# Reading the interface between a nanobody and phasin

The target is phasin protein: MSDNLPWSEQFRIVAKQWVDADAAATILEDTKSAVMAERMLGLGEMAVNKAEALVKASPEWKRHVESIVNARRAANRLKVQMEYLRMKFSEWQSHEATKRTEARL

The starting nanobody, numbered sequentially rather than by an antibody scheme: QLQLVESGGGLVQAGGSMRLSCAASGSISGYAMGWHRQAPGKQRELVAAIKDEATDYDDSVKGRFTISRDNTKNTVYLQMNSLKVEDTAVYYCARYGSGRRGGSAYWGQGTQVTVSS

Structure prediction before any mutation:
Amino acid sequence: MSDNLPWSEQFRIVAKQWVDADAAATILEDTKSAVMAERMLGLGEMAVNKAEALVKASPEWKRHVESIVNARRAANRLKVQMEYLRMKFSEWQSHEATKRTEARL
Amino acid sequence: QLQLVESGGGLVQAGGSMRLSCAASGSISGYAMGWHRQAPGKQRELVAAIKDEATDYDDSVKGRFTISRDNTKNTVYLQMNSLKVEDTAVYYCARYGSGRRGGSAYWGQGTQVTVSS
């Protein structure tokens, strides 16, 4: 379906998806330190460096970080797709300009 | 320094609804905002977050809770519907830092929500 749309419409659709994915990744990135602090406090009284090390070693924290990385990766893939569409249009523009120049006789 | 003040908590029956408010003493525009909760005997956990138009929710509250904001009033809301006894907790509002400064969140003092069966 989307492959039959004009390139400008394909770009608009992907750009909207990118905005949503970027916002989702940003929320996770911005909340990361607060979640770390909460997990450290959940371990009870201990030295800050020890609490941080224990949280960072936990499977739960590893899964949380992986979800953040995956969200950022999804946004980055959409951004690369937007750049591809820009490059396609730029190549088409150059080809059309060459055709107009060659048609002058 | 930014101050956050939560309000709207109280006692509610299971299945009921409640709306929490978080008033900020300064601008919240451009910042991610969120609600965390701490149930008795449990660690504090992120419940919902909002930045611009995007929202994110813990799986346990999806479809029941809605976070929203009014930047002109420097206020964040949490609409809680279909409340369960498990939702009983102190609810905290947060404004997060951004990018490389994400460790400097501002917190409110919390508001108690108690859901009775």
């Amino acid at each position: 379906m989307s492959d039959n749309l004009p390139w400008s419409e394909q770009f608009r659709i992907v750009a909207k998806q990118w905005v949503d994915a970027d916002a989702a990744a940003t929320i996770l990135e911005d909340t990361k330190s607060a979640v770390m602090a909460e997990r450290m406090l959940g371990l009870g009284e201990m030295a800050v460096n020890k609490a941080e090390a224990l949280v960072k070693a936990s499977p739960e924290w590893k899964r949380h970080v992986e979800s953040i990385v995956n969200a950022r990766r999804a946004a980055n893939r959409l951004k690369v797709q937007m750049e591809y569409l820009r490059m396609k249009f730029s190549e088409w523009q150059s080809h059309e300009a060459t055709k107009r120049t060659e048609a002058r006789l | 320094q930014l101050q956050l003040v939560e309000s709207g908590g109280g006692l509610v029956q299971a299945g009921g609804s409640m709306r929490l408010s978080c008033a900020a003493s300064g601008s919240i525009s451009g910042y991610a905002m969120g609600w965390h909760r701490q149930a008795p005997g449990k660690q504090r956990e992120l419940v919902a977050a909002i930045k611009d138009e995007a929202t994110d929710y813990d799986d346990s509250v999806k479809g029941r809770f809605t976070i929203s904001r009014d930047n002109t009033k420097n206020t964040v809301y949490l609409q809680m519907n279909s409340l369960k006894v498990e939702d009983t907790a102190v609810y905290y509002c947060a404004r997060y830092g951004s990018g490389r400064r994400g460790g400097s969140a501002y917190w409110g003092q919390g508001t108690q929500v108690t859901v009775s069966s």

Every structure and every verdict on binding here is computed, and none is measured.

## 1. Ile50 to Pro and Tyr96 to Leu

What happens when the binder takes Ile50 to Pro in CDR2 and Tyr96 to Leu in CDR3? Predicted affinity is far lower, so the start remains the reference, the best design so far.

Tyr96 rests against the target's Asp30, Thr31 and Ala34, while Ile50 only grazes target Ile27. The variant cannot be placed reliably. Leucine gives up a broad aromatic face and proline can distort a strand, so either may be responsible.

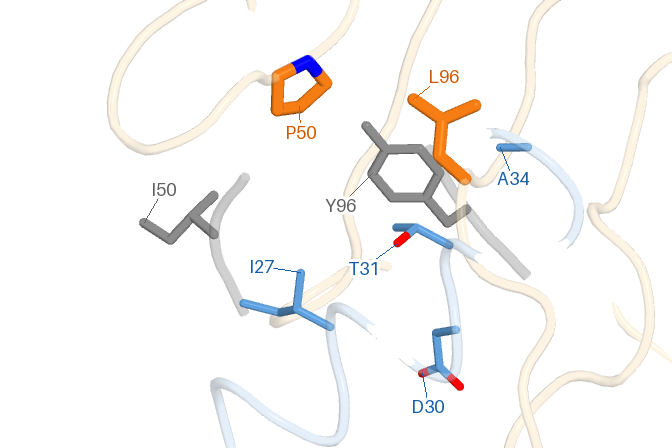
Binder Tyr96 to Leu and Ile50 to Pro, with old side chains gray, new ones orange, and target Ile27, Asp30, Thr31 and Ala34 blue. These views use one predicted model apiece and draw its polar contacts as dashes; the text counts only contacts that most of the models share.

## 2. Gly99 to Ala

Does one methyl group matter, as in Gly99 to Ala in CDR3? The swap is predicted to boost binding, and this variant becomes the reference.

Alanine keeps glycine's backbone hydrogen bond to target Asp30 and adds packing against target Glu29, although binder Ala32 loses its contact with Asp30. The methyl plausibly helps by covering more of the helix and restraining a flexible loop.

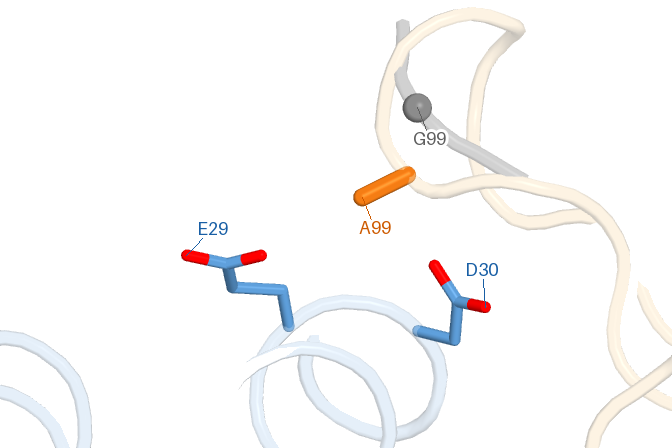
Binder Gly99 to Ala beside target Glu29 and Asp30.

## 3. Lys51 to Arg and Ala99 to Ser

How about Lys51 to Arg in CDR2, together with Ala99 to Ser? The result is a large predicted loss, and neither is kept.

Arginine lies against target Thr26 and Ile27, as lysine does. Serine, however, loses both the Glu29 packing and the backbone bond to target Asp30. That points toward position 99, though the bulkier arginine may contribute.

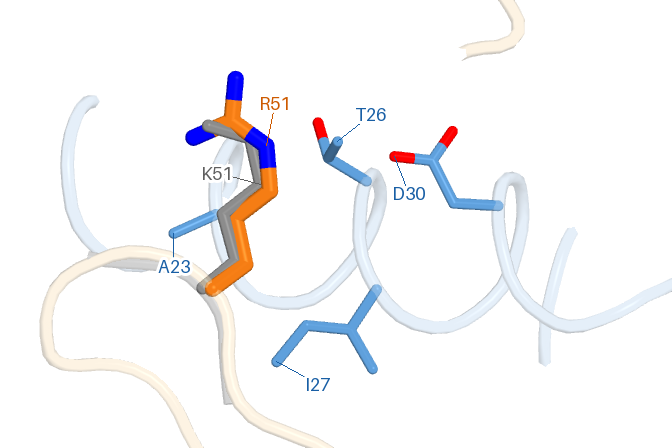
Binder Lys51 to Arg with target Ala23, Thr26, Ile27 and Asp30.

## 4. Ala49 to Tyr and Gly103 to Ser

What follows from Ala49 to Tyr in CDR2 and Gly103 to Ser in CDR3? The pair is predicted to be severely damaging, and the reference stands.

Ala49 sits just within reach of target Ile27 and Thr31, and the Gly103 backbone hydrogen-bonds to target Ser33. No dependable complex emerges after the swaps. A tyrosine ring may not fit where alanine does, but the serine cannot be ruled out.

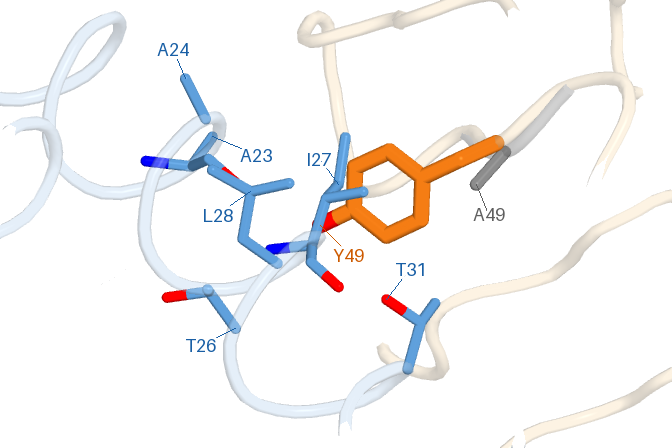
Binder Ala49 to Tyr, overlaid on the reference pose, with target residues including Ile27 and Thr31.

## 5. Tyr96 to Phe

What does Tyr96 to Phe do on its own? This variant is expected to be a much weaker binder and is set aside.

Only the hydroxyl is removed, yet the fit against target Asp30, Thr31 and Ala34 gives way to an uncertain placement. A ring alone appears insufficient. The hydroxyl may suit this partly polar patch, although the contacts show no hydrogen bond for it.

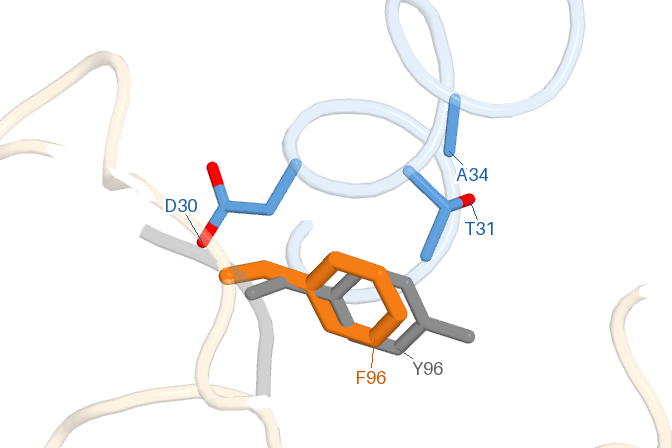
Binder Tyr96 to Phe with target Asp30, Thr31 and Ala34.

## 6. Tyr96 to Arg

And if the swap is Tyr96 to Arg? Predicted affinity is again far lower, so tyrosine stays.

Arginine could in principle pair with target Asp30, but the binder finds no convincing position. A flexible, charged chain seems a poor substitute for a flat ring that also covers target Thr31 and Ala34.

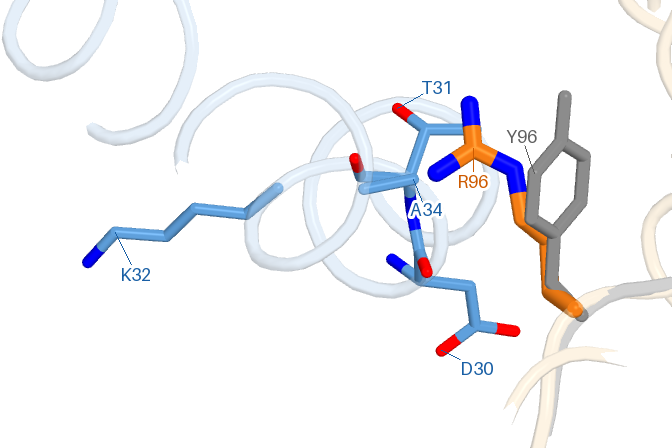
Binder Tyr96 to Arg, overlaid on the reference pose, with target Asp30, Thr31, Lys32 and Ala34.

## 7. Ser98 to Arg

What does a positive charge do elsewhere in CDR3, with Ser98 to Arg? Predicted affinity is essentially unchanged, and the reference keeps serine.

Both side chains only brush target Asp30, and no salt bridge appears. Merely placing opposite charges near each other seems to earn little.

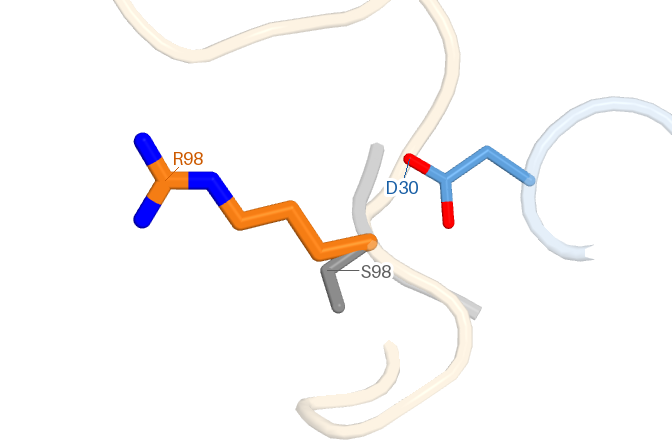
Binder Ser98 to Arg near target Asp30.

## 8. Ile50 to Phe and Asp56 to Tyr

How does CDR2 respond to two aromatic rings, Ile50 to Phe and Asp56 to Tyr? Together they are predicted to diminish binding, and both are dropped.

Position 50 stays marginal to target Ile27. Tyr56 settles against target Leu28, whereas aspartate only skims Ile27 and Leu28. The contacts do not explain the loss.

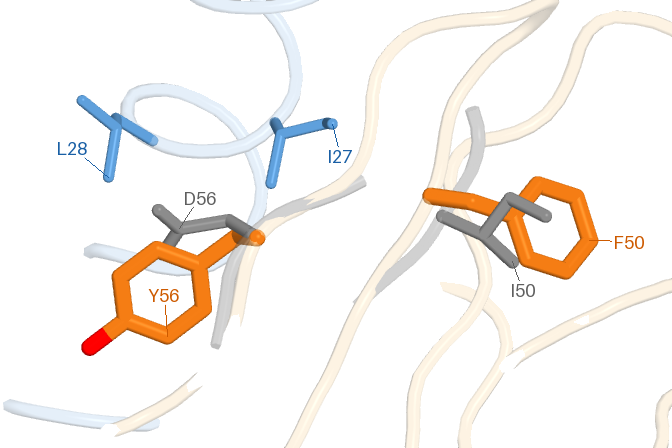
Binder Asp56 to Tyr and Ile50 to Phe with target Ile27 and Leu28.

## 9. Gly103 to Ala

What comes of Gly103 to Ala in CDR3? It is predicted to be tolerated, with no advantage, so the reference holds.

The backbone hydrogen bond to target Ser33 disappears, and alanine makes no lasting contact in its place. That bond therefore looks dispensable, which casts more suspicion on Tyr49 in trial 4, although serine at 103 could behave differently.

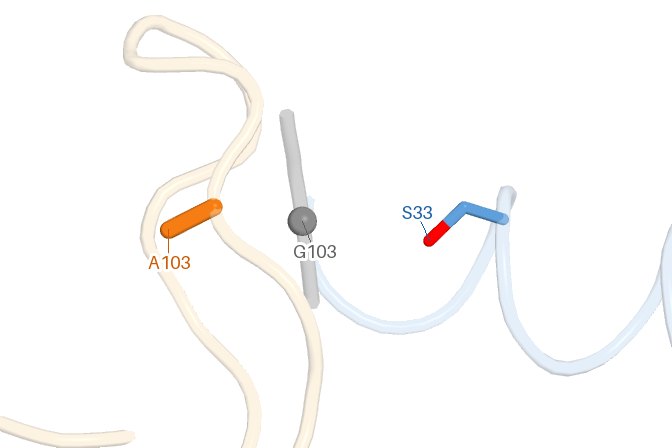
Binder Gly103 to Ala near target Ser33.

## 10. Ser29 to Ile and Thr55 to Phe

What of Ser29 to Ile in CDR1, combined with Thr55 to Phe in CDR2? This is a predicted gain, and both swaps enter the reference.

Binder position 29 has no persistent target contact before or after, and position 55 remains at the fringe of target Ile27. The new contact comes from neighbouring Ala54, which now meets target Ala24. An indirect adjustment of CDR2 is plausible, but neither swap can claim the credit alone.

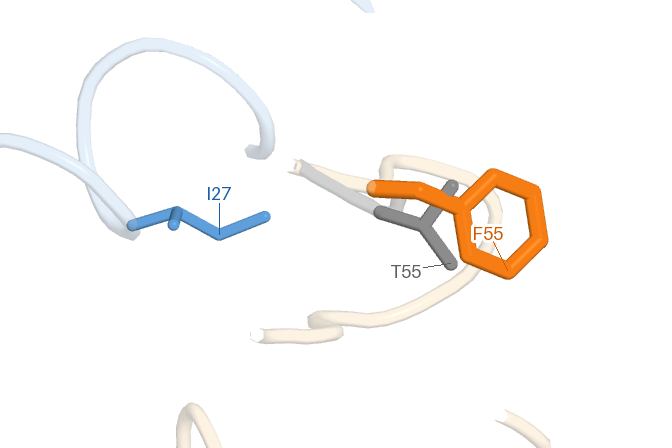
Binder Thr55 to Phe near target Ile27.

## 11. Asp52 to Gly and Phe55 to Thr

Where do the CDR2 swaps Asp52 to Gly and Phe55 to Thr lead? Predicted affinity is lower, and the reference is unchanged.

Glycine gives up a faint contact with target Ala23, while position 55 still grazes target Ile27. Elsewhere, binder Lys51 gains a salt bridge to target Asp30, binder Ala32 meets that same residue, and binder Leu46 gains a backbone hydrogen bond with target Glu38. Against this, the binder's Lys51, Ala54 and Gly103 lose their respective contacts with target Ala23, Ala24 and Ser33. The new polar bonds may not repay what is lost.

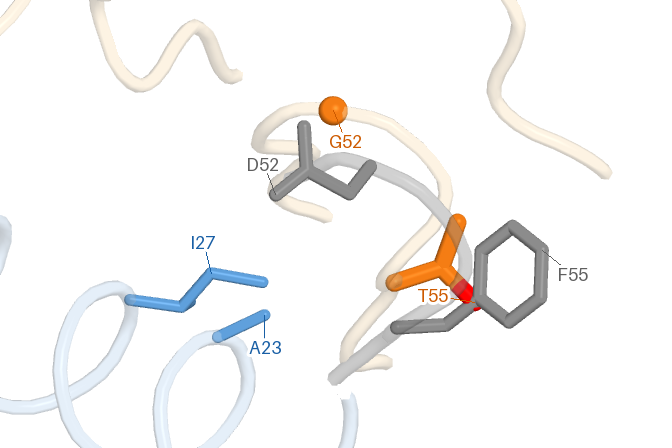
Binder Phe55 to Thr and Asp52 to Gly with target Ala23 and Ile27.

## 12. Asp52 to Gly and Asp56 to Val

What if Asp52 to Gly comes with Asp56 to Val instead? The combination is predicted to be advantageous and becomes the reference.

Gly52 again has no stable contact, but Val56 nestles against target Ala24 and Ile27, a nonpolar patch that probably suits valine better than aspartate. The binder shifts: its Lys51 forms a salt bridge with target Asp30, its Gln43 reaches target Glu60, and its Arg44 gains a backbone hydrogen bond with target Arg39. Meanwhile, binder His36 releases target Glu38, and binder Leu46 leaves target Thr31.

The Lys51 bridge appears in both Gly52 variants, so removing the adjacent acid may free the lysine. Their opposite outcomes suggest that the bridge alone is not enough.

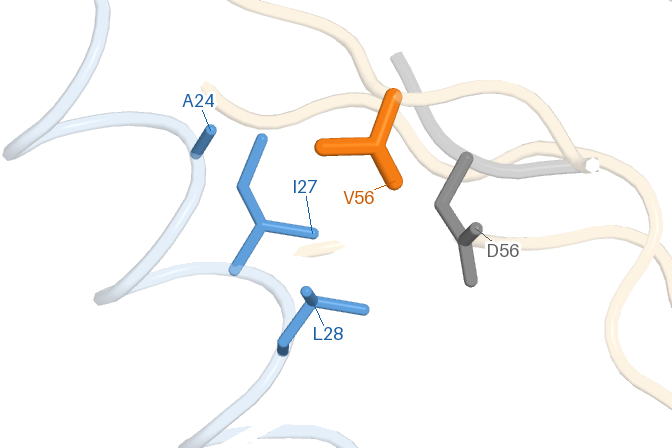
Binder Asp56 to Val with target Ala24, Ile27 and Leu28.

## 13. Phe55 to Leu and Tyr96 to Phe

In this shifted pose, how do Phe55 to Leu and Tyr96 to Phe fare? They bring a large predicted loss and are discarded.

Leu55 stays peripheral to target Ile27, and Phe96 retains the packing against target Asp30, Thr31 and Ala34. Binder Ala54 picks up target Ala23, but framework Trp107 loses its hydrogen bond to the backbone of target Ala34. Trial 5 makes the missing hydroxyl the likelier cause, without clearing leucine.

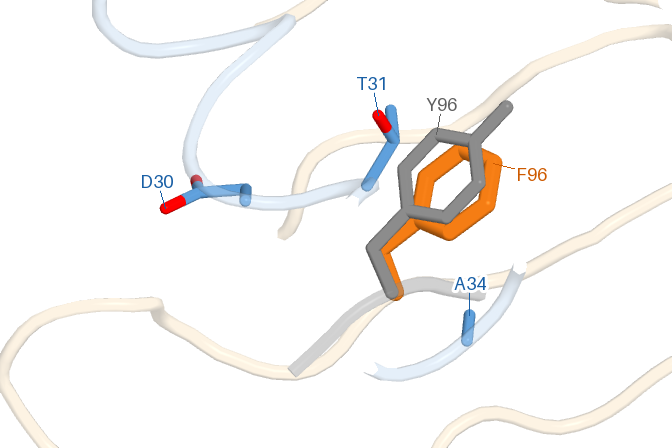
Binder Tyr96 to Phe beside target Asp30, Thr31 and Ala34.

## 14. Ile50 to Val

Does trimming Ile50 to Val in CDR2 make a difference? Predicted binding stays about level, and isoleucine is retained.

Either residue makes only glancing contact with target Ile27. Both are branched and nonpolar, so valine probably serves the same structural role.

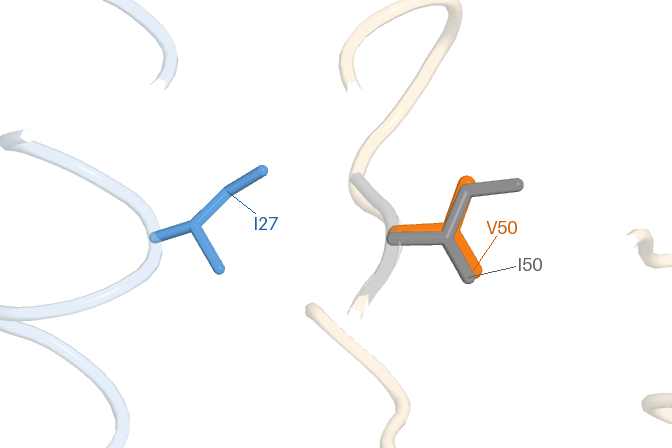
Binder Ile50 to Val near target Ile27.

## 15. Tyr96 to Ser and Ala99 to His

What results from Tyr96 to Ser alongside Ala99 to His? The variant is expected to be a far weaker binder, and the reference stands.

The original residues together cover target Glu29, Asp30, Thr31 and Ala34, and without them the modelled complex is unreliable. Losing tyrosine could suffice, given the other swaps at 96, while histidine may also crowd the helix.

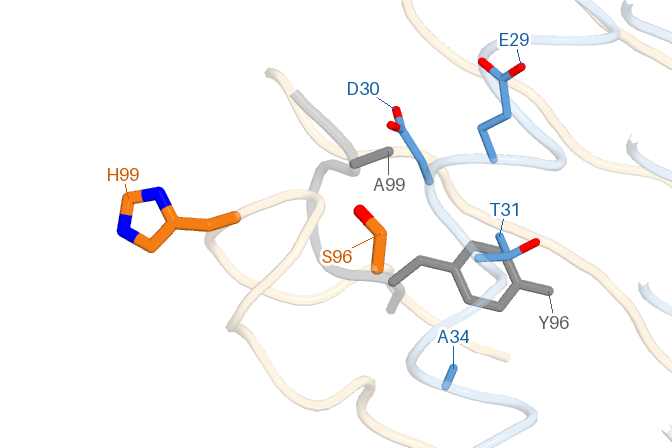
Binder Tyr96 to Ser and Ala99 to His with target Glu29, Asp30, Thr31 and Ala34.

## 16. Gly97 to Leu and Ser98 to Ala

How does CDR3 take Gly97 to Leu with Ser98 to Ala? The pair is predicted to diminish binding and is not carried forward.

Both positions remain at the edge of target Asp30, and the losses fall elsewhere. Binder Ala99 leaves target Glu29, while target Ala34 loses its packing with binder Ala105 and its backbone bond to Trp107. Replacing glycine may reshape the loop, though the swaps are not tested separately.

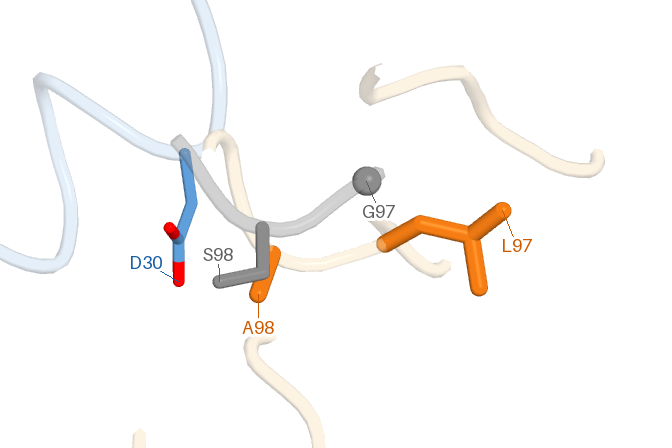
Binder Gly97 to Leu and Ser98 to Ala near target Asp30.

## What does this target want from a binder?

The best design comes from trial 12, with predicted affinity far higher than the start's. It carries Ser29 to Ile, Asp52 to Gly, Thr55 to Phe, Asp56 to Val and Gly99 to Ala.

Its sequence: QLQLVESGGGLVQAGGSMRLSCAASGSIIGYAMGWHRQAPGKQRELVAAIKGEAFVYDDSVKGRFTISRDNTKNTVYLQMNSLKVEDTAVYYCARYGSARRGGSAYWGQGTQVTVSS

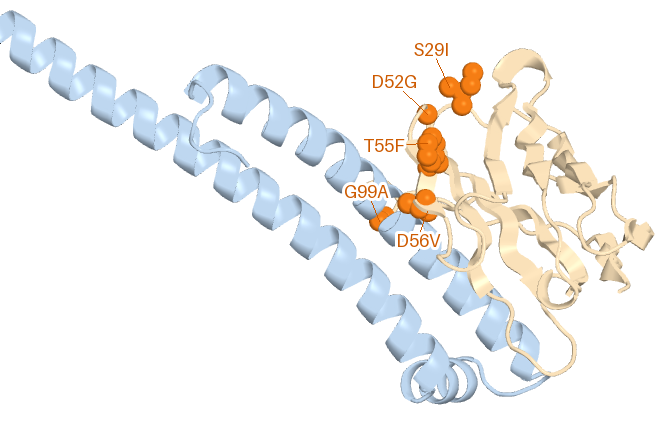
The whole final complex, with the target pale blue, the binder pale orange and side chains that differ from the start as orange spheres.

The predictions favor a CDR3 that lies closely along the target's helical surface. That means tyrosine at 96, hydroxyl included, over target Asp30, Thr31 and Ala34, and a small alanine at 99 touching target Glu29 while its backbone bonds to Asp30.

In CDR2, they favor Lys51 lying against target Ile27 and pairing with Asp30, and a compact nonpolar Val56 on target Ala24 and Ile27. Val56 is supported only together with Gly52, as Phe55 is with Ile29.

Binder Ala105 and framework Trp107 hold target Ala34, framework Arg44 forms a salt bridge with target Glu38, and Gln43 meets target Glu60, although no trial varies these positions.

Above all, the predictions argue against replacing Tyr96. More tentatively, since the evidence comes from paired swaps, they disfavor bulk at 49 or 97, proline at 50, aromatic rings at both 50 and 56, and serine or histidine at 99.